# Side-chain swaps in a minibinder against a DUF4192 family protein

The starting design was a helical minibinder of 93 residues that sat against its target, a DUF4192 family protein, mainly through its fourth and fifth helices.

Target sequence: MAQGPAQRTAAARGLWSSLLDNKEEPTTAQLAQVLAHVQSPELRDRLLADMPGLDLPMELVLFGESDAAPDWDRIDTAEALLRQLYSVAAPKHAAAPLTVLGCIAWWKGKGSFASDLMDLARSFDPDYRLARLMSQMLGCGLVAGWATNKTQAYRTL

Starting design: MPNREVVEALLRLISGRSDADRERFVRLWRGLSREERRRVLDAVRERLENSEEADEDIWDRYERLYRAFEYLAARGSGEEIEKKLEAIILFFL

Modelled complex:
Amino acid sequence: MAQGPAQRTAAARGLWSSLLDNKEEPTTAQLAQVLAHVQSPELRDRLLADMPGLDLPMELVLFGESDAAPDWDRIDTAEALLRQLYSVAAPKHAAAPLTVLGCIAWWKGKGSFASDLMDLARSFDPDYRLARLMSQMLGCGLVAGWATNKTQAYRTL
Amino acid sequence: MPNREVVEALLRLISGRSDADRERFVRLWRGLSREERRRVLDAVRERLENSEEADEDIWDRYERLYRAFEYLAARGSGEEIEKKLEAIILFFL
Repeated sequence: MAQGPAQRTAAARGLWSSLLDNKEEPTTAQLAQVLAHVQSPELRDRLLADMPGLDLPMELVLFGESDAAPDWDRIDTAEALLRQLYSVAAPKHAAAPLTVLGCIAWWKGKGSFASDLMDLARSFDPDYRLARLMSQMLGCGLVAGWATNKTQAYRTL
Repeated sequence: MPNREVVEALLRLISGRSDADRERFVRLWRGLSREERRRVLDAVRERLENSEEADEDIWDRYERLYRAFEYLAARGSGEEIEKKLEAIILFFL
């Protein structure tokens, strides 16, 4: 019997959580599955919101707003996976992984790099809504909440 | 008393999801004080509670704005907060 929308979402989140928690290299099939999942704006948003390990709604994750610090090691694992997705994506599928990479860069306080990633995403799809949103926020000088709080901010040691 | 024009604009936006409805609602929302915004949100919630047409998607869009407003309003007021609220309206509702 075909899976319903809730079951497909749970399966997509399960695969994503497994990859992030186990830090194993994805198989070719798993990579293709995640690339397909991030093409759906609803699944993309849910997977993005799952990265920090904080059970946050998307509207707060987007701005990097939480009382607890995000799990930066988990986000770093997600970033590496998203780079793999981009490396195998056809041009028509490239905007989604690039946009999520730009969101991660913005969370890390790398505003110029985030802006470059949004520009690259829009070179593949000029009308990609999340990249347009992020470009506007970056252009207004908005900074992610995690980047402004010393106890939450990203640090590579 | 909630501004009826803004209440109807939000109801139209969360039911229809067009870019024109987002832009109209943002313009009207910008003109409201914090208390006027709270009254609009309360009025829309009451309308949804009394509507058989409000499905899970309509409630989810309403709740996104409500949660963002309550969370961000608790952290203060100012240009940065306003820009974040407008971004939610334009891109997540």

On binder helix 4, Arg67 and Arg75 formed salt bridges with an acidic stretch of the target comprising Glu59, Glu65 and Asp67. Helix 5 lay across more hydrophobic target residues, including Leu62, Phe63, Leu133 and Leu142.

All structures and binding changes here were computed predictions, with nothing measured at the bench. Each candidate was built on and compared with the baseline, the best design up to that point.

## Candidate 1: arginine 67 to phenylalanine

Binder Arg67, on helix 4, formed a salt bridge with target Glu59 before its swap to phenylalanine. The candidate ranked lower and was dropped. It could not be placed reliably on the target, so its contacts were unknown, though losing the charge pair was a plausible cause.

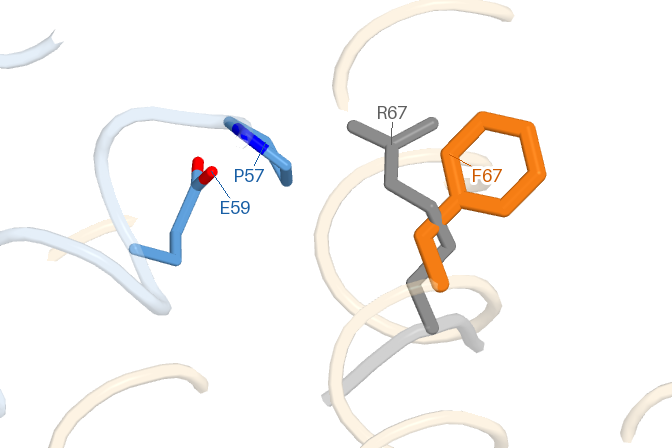
Arginine 67 to phenylalanine near target Pro57 and Glu59, with the old side chain gray, the new one orange and target residues blue. Here and below, any dashes link polar atoms that lie close in one sampled model; the description keeps to bonds found in a majority of the models.

## Candidate 2: lysine 84 to phenylalanine

Phenylalanine replaced binder Lys84 on helix 5, which rested against target Phe63 and paired with Glu65. The calculation disfavored the swap, and the starting design remained the baseline. The binding arrangement was again uncertain, but phenylalanine could not have supplied lysine's salt bridge.

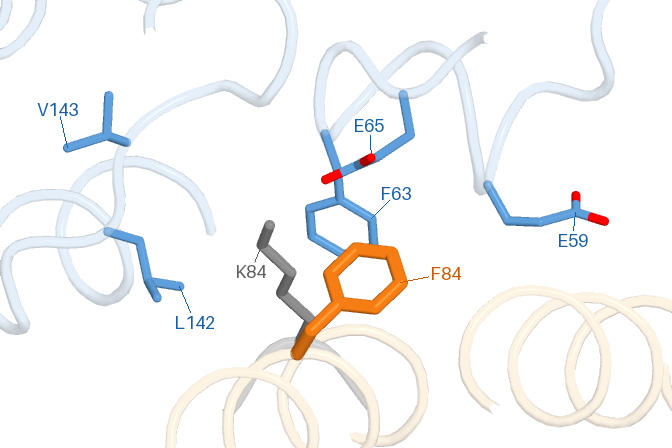
Lysine 84 to phenylalanine, overlaid on the earlier design's pose, with target Glu59, Phe63, Glu65, Leu142 and Val143.

## Candidate 3: phenylalanine 91 to tryptophan

Binder Phe91, on helix 5, touched target Arg129 and Leu133, with a backbone hydrogen bond to the arginine. With tryptophan there, the design was predicted to bind far better and became the baseline.

Trp91 hydrogen-bonded to target Asp45 and nestled among Leu48, Leu62, Phe63, Leu130, Leu133 and Met134. The larger indole probably filled this hydrophobic pocket more fully, while its NH offered a donor that phenylalanine lacks. Elsewhere, binder Arg17 gained a salt bridge with target Glu42, and binder Lys84 shifted from target Phe63 to Leu142.

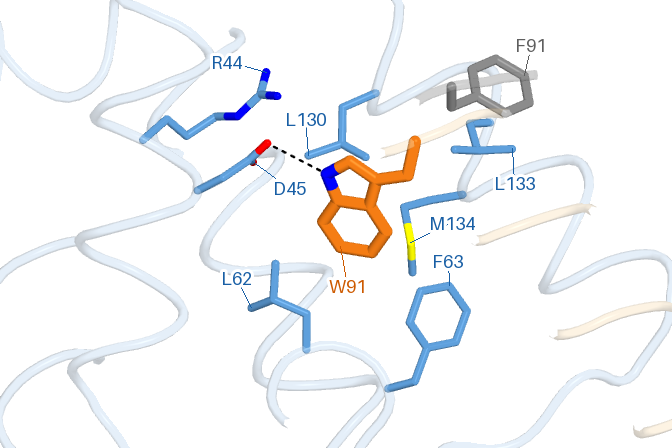
Phenylalanine 91 to tryptophan among target Arg44, Asp45, Leu62, Phe63, Leu130, Leu133 and Met134.

## Candidate 4: alanine 68 to leucine

Binder Ala68, on helix 4, only grazed target Glu59 and Leu60. Its swap to leucine ranked far lower and was discarded. Leu68 pressed against both residues, while binder Arg64 lost a salt bridge with target Glu42. The added bulk may have pushed helix 4 out of its preferred position.

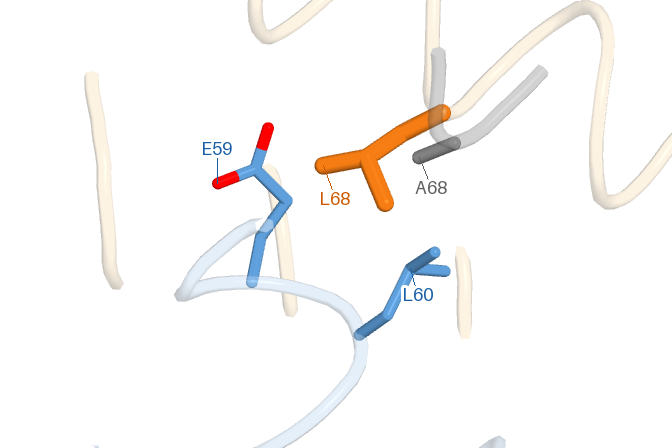
Alanine 68 to leucine beside target Glu59 and Leu60.

## Candidate 5: lysine 84 to proline

Proline replaced binder Lys84, which now lay against target Leu142 and formed a salt bridge with Glu65. The calculation strongly disfavored this, so lysine stayed. Pro84 kept the contact with Leu142 but lost the charge pair. Lacking a backbone NH, it probably strained helix 5 as well.

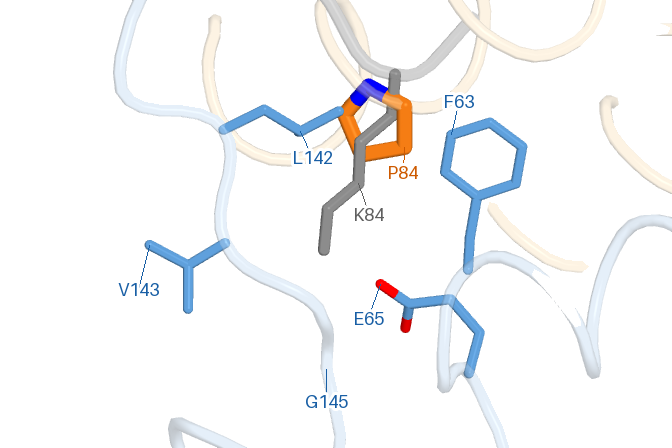
Lysine 84 to proline with target Phe63, Glu65, Leu142, Val143 and Gly145.

## Candidate 6: lysine 84 to phenylalanine, alongside Trp91

Binder Lys84, still touching target Glu65 and Leu142, was swapped to phenylalanine on the newer baseline. This candidate ranked far lower and was set aside. The ring contacted target Phe63, Glu65 and Leu142, but nonpolar packing apparently could not make up for the missing salt bridge.

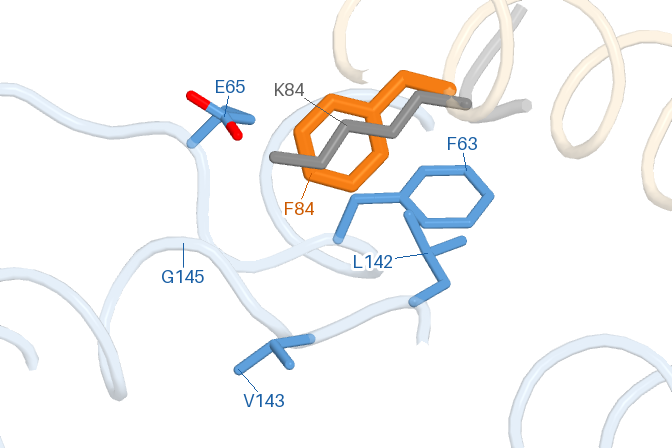
Lysine 84 to phenylalanine with target Phe63, Glu65, Leu142, Val143 and Gly145.

## Candidate 7: leucine 90 to tryptophan

Binder Leu90, on helix 5, leaned on target Leu133 and hydrogen-bonded through its backbone to Arg129. Tryptophan left the ranking essentially unchanged, and the baseline stood. Trp90 made the same contacts, suggesting that its larger ring found nothing more to engage.

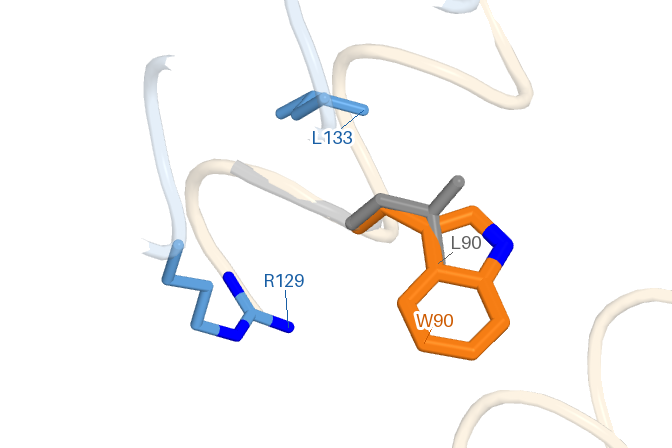
Leucine 90 to tryptophan beside target Arg129 and Leu133.

## Candidate 8: leucine 72 to phenylalanine

Binder Leu72, on helix 4, had no consistent contact with the target. The swap to phenylalanine ranked higher and was carried forward with Trp91.

Phe72 reached target Glu65, and neighboring binder Tyr71 gained a hydrogen bond to that glutamate, although binder Lys83 lost one to the backbone of target Cys140. The ring may have helped seat the target loop carrying Glu65 against its polar partners.

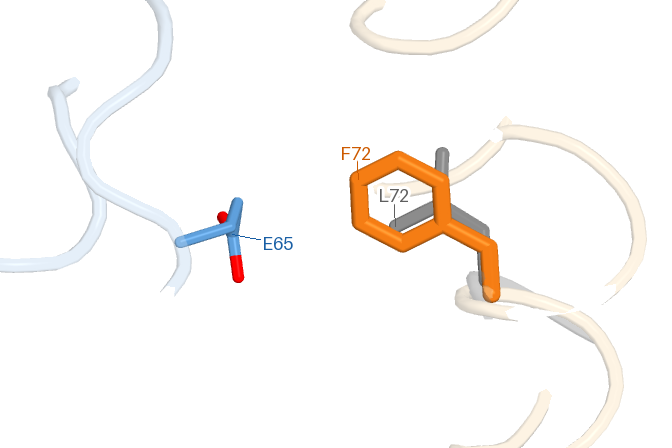
Leucine 72 to phenylalanine beside target Glu65.

## Candidate 9: lysine 84 to arginine and isoleucine 88 to leucine

On binder helix 5, Lys84 became arginine and Ile88 became leucine. The lysine had engaged target Glu65, Leu142 and the Val143 backbone, while the isoleucine rested on target Phe63. The pair was predicted to bind worse and was not kept.

Arg84 preserved the salt bridge and backbone hydrogen bond but lost target Leu142, and Leu88 touched target Glu59 as well as Phe63. Altered side-chain shape may have spoiled the fit, but neither swap could be blamed alone.

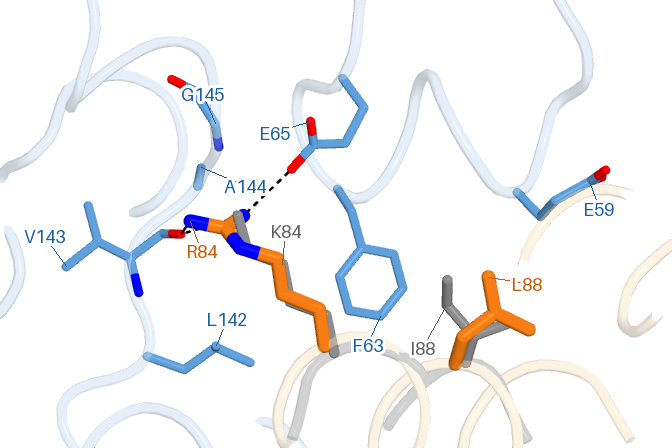
Lysine 84 to arginine and isoleucine 88 to leucine, with target residues including Glu59, Phe63, Glu65, Leu142 and Val143.

## Candidate 10: phenylalanine 72 to lysine

Lysine replaced binder Phe72, whose ring lay against target Glu65. Predicted binding fell sharply, so phenylalanine was retained. Lys72 did form a salt bridge with Glu65. Since binder Lys84 already paired with that glutamate, another flexible cation was perhaps worth less than the ring's packing.

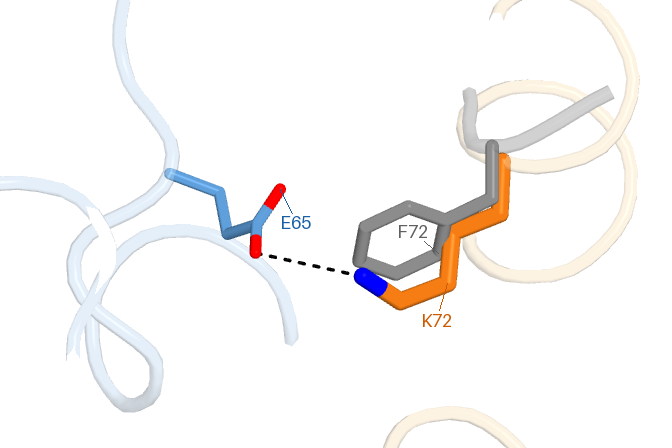
Phenylalanine 72 to lysine beside target Glu65.

## Candidate 11: arginine 67 to alanine and glutamate 80 to arginine

Binder Arg67, which touched target Pro57 and paired with Glu59, became alanine. Binder Glu80 on helix 5, which brushed target Leu142 and Val143, became arginine. Together they ranked far lower and were dropped.

Ala67 scarcely reached target Glu59, and Arg80 only skimmed the target loop from Gly141 to Val143. The lost salt bridge was the likeliest cause, in line with candidate 1, although the two effects were not separated.

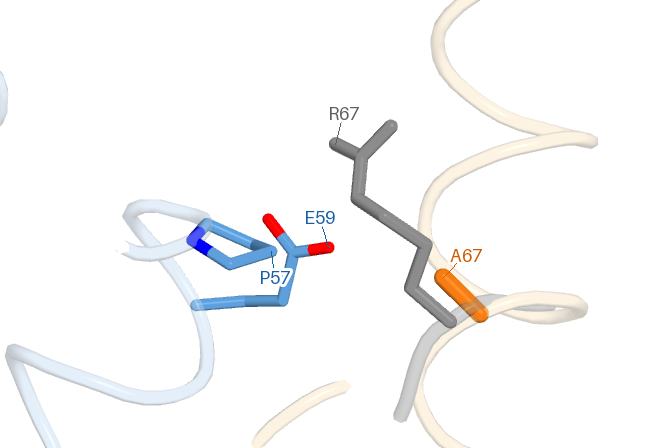
Arginine 67 to alanine near target Pro57 and Glu59.

## Candidate 12: leucine 90 to proline

Binder Leu90, in contact with target Arg129 and Leu133, was swapped to proline. The candidate was heavily disfavored, leaving the baseline in place. Pro90 kept those contacts, but binder Trp91 lost its packing against target Asp45 and Leu48 and picked up Met137. Proline probably distorted the helix and unsettled the adjacent tryptophan.

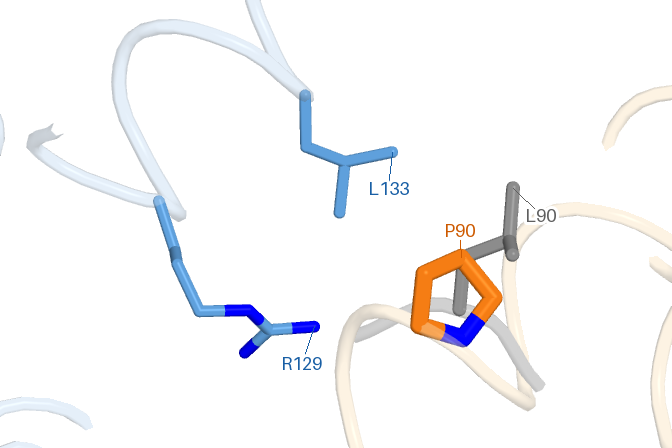
Leucine 90 to proline beside target Arg129 and Leu133.

## Candidate 13: glutamate 80 to glutamine and leucine 90 to glutamate

Glutamine replaced binder Glu80, at the fringe of target Leu142 and Val143, and glutamate replaced binder Leu90, next to target Arg129 and Leu133. The calculation favored the pair, and both entered the baseline.

Gln80 hydrogen-bonded to the backbone of target Gly141 and Val143 and rested on Leu142, while Glu90 kept leucine's contacts. Binder Arg64 also gained a salt bridge with target Glu59. An amide can donate hydrogen bonds where a carboxylate cannot, which may have suited the loop. Glu90 may have complemented the charge of target Arg129, though no salt bridge appeared. Neither swap was tested alone.

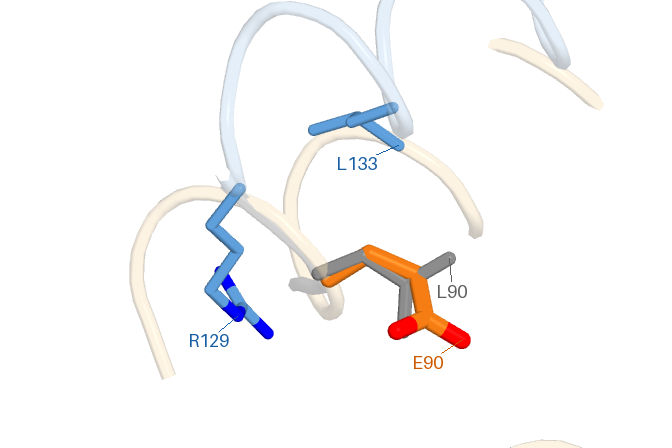
Leucine 90 to glutamate beside target Arg129 and Leu133.

## Candidate 14: alanine 68 to lysine and isoleucine 88 to leucine

Binder Ala68, lightly touching target Glu59 and Leu60, became lysine, and binder Ile88, on target Phe63, became leucine. This candidate was predicted to bind far worse and was discarded.

Lys68 formed a salt bridge with target Glu59 while binder Arg64 lost its own, and Leu88 had little contact with target Phe63. The lysine seemed to displace an existing partner, but either swap could have caused the drop.

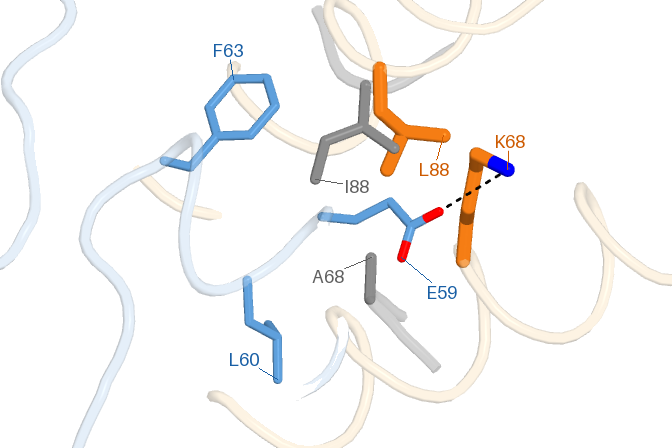
Alanine 68 to lysine and isoleucine 88 to leucine, with target Glu59, Leu60 and Phe63.

## Candidate 15: glutamate 63 to leucine

Binder Glu63, on helix 4, made only glancing contact with target Glu59. Its swap to leucine ranked about level with the baseline and was not adopted. The leucine was equally peripheral, which probably explained the indifference.

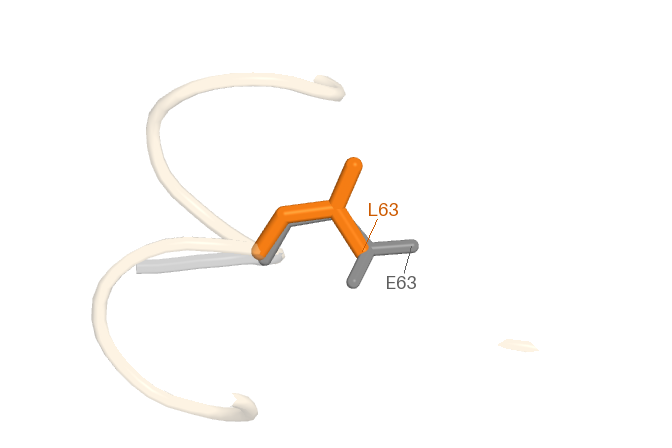
Glutamate 63 to leucine, with no target residue near enough to be drawn.

## Candidate 16: isoleucine 88 to tyrosine

Tyrosine replaced binder Ile88, which sat against target Phe63. The design ranked far lower, so isoleucine stayed. Tyr88 contacted target Glu59 and Phe63, but binder Arg64 lost its packing against target Met58 and Glu59, and binder Phe92 also lost Met58. The bulky ring likely crowded these neighbors away.

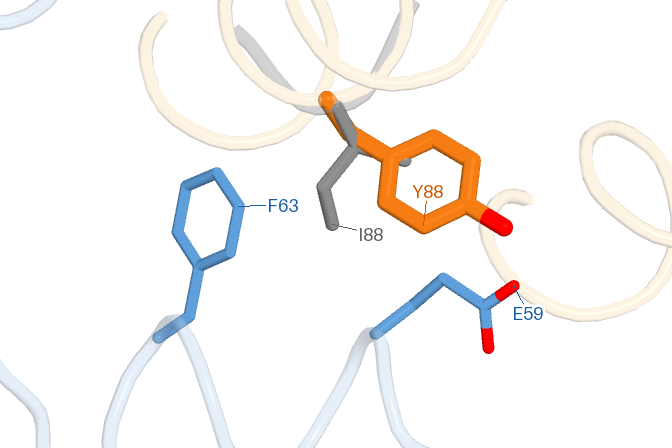
Isoleucine 88 to tyrosine beside target Glu59 and Phe63.

## The final design and what the target wants

Candidate 13 was the best overall, ranking far above the start with a confidently predicted interface. It carried leucine 72 to phenylalanine, glutamate 80 to glutamine, leucine 90 to glutamate and phenylalanine 91 to tryptophan.

Final design: MPNREVVEALLRLISGRSDADRERFVRLWRGLSREERRRVLDAVRERLENSEEADEDIWDRYERLYRAFEYFAARGSGEQIEKKLEAIIEWFL

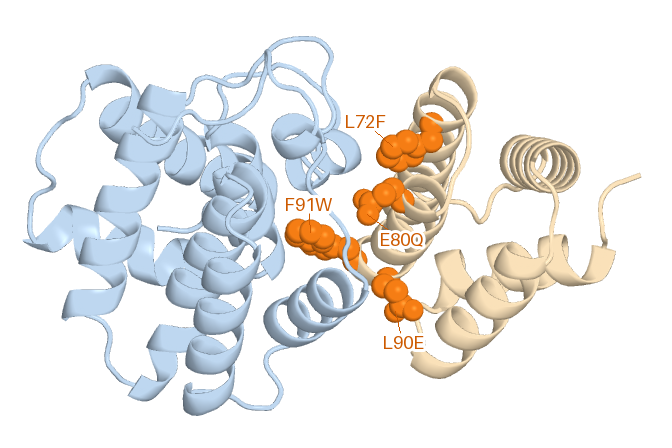
The final complex, with the target pale blue, the binder pale orange and side chains that differ from the start as orange spheres.

The predictions favored a hydrophobic anchor on binder helix 5: tryptophan at 91, filling the pocket and hydrogen-bonding to target Asp45, with isoleucine at 88 against target Phe63. Around it they favored arginine at binder position 67 facing target Glu59, and lysine at 84 and an aromatic ring at 72, both facing target Glu65. Binder Gln80 and Glu90 were favored as a pair.

The calculations argued against removing the positive charge at binder position 67 or 84, enlarging the side chain at 68 or 88, and putting proline into helix 5. Extra hydrophobic surface at binder positions 63 and 90 brought no predicted gain, and a new contact often failed to help when it cost an existing one.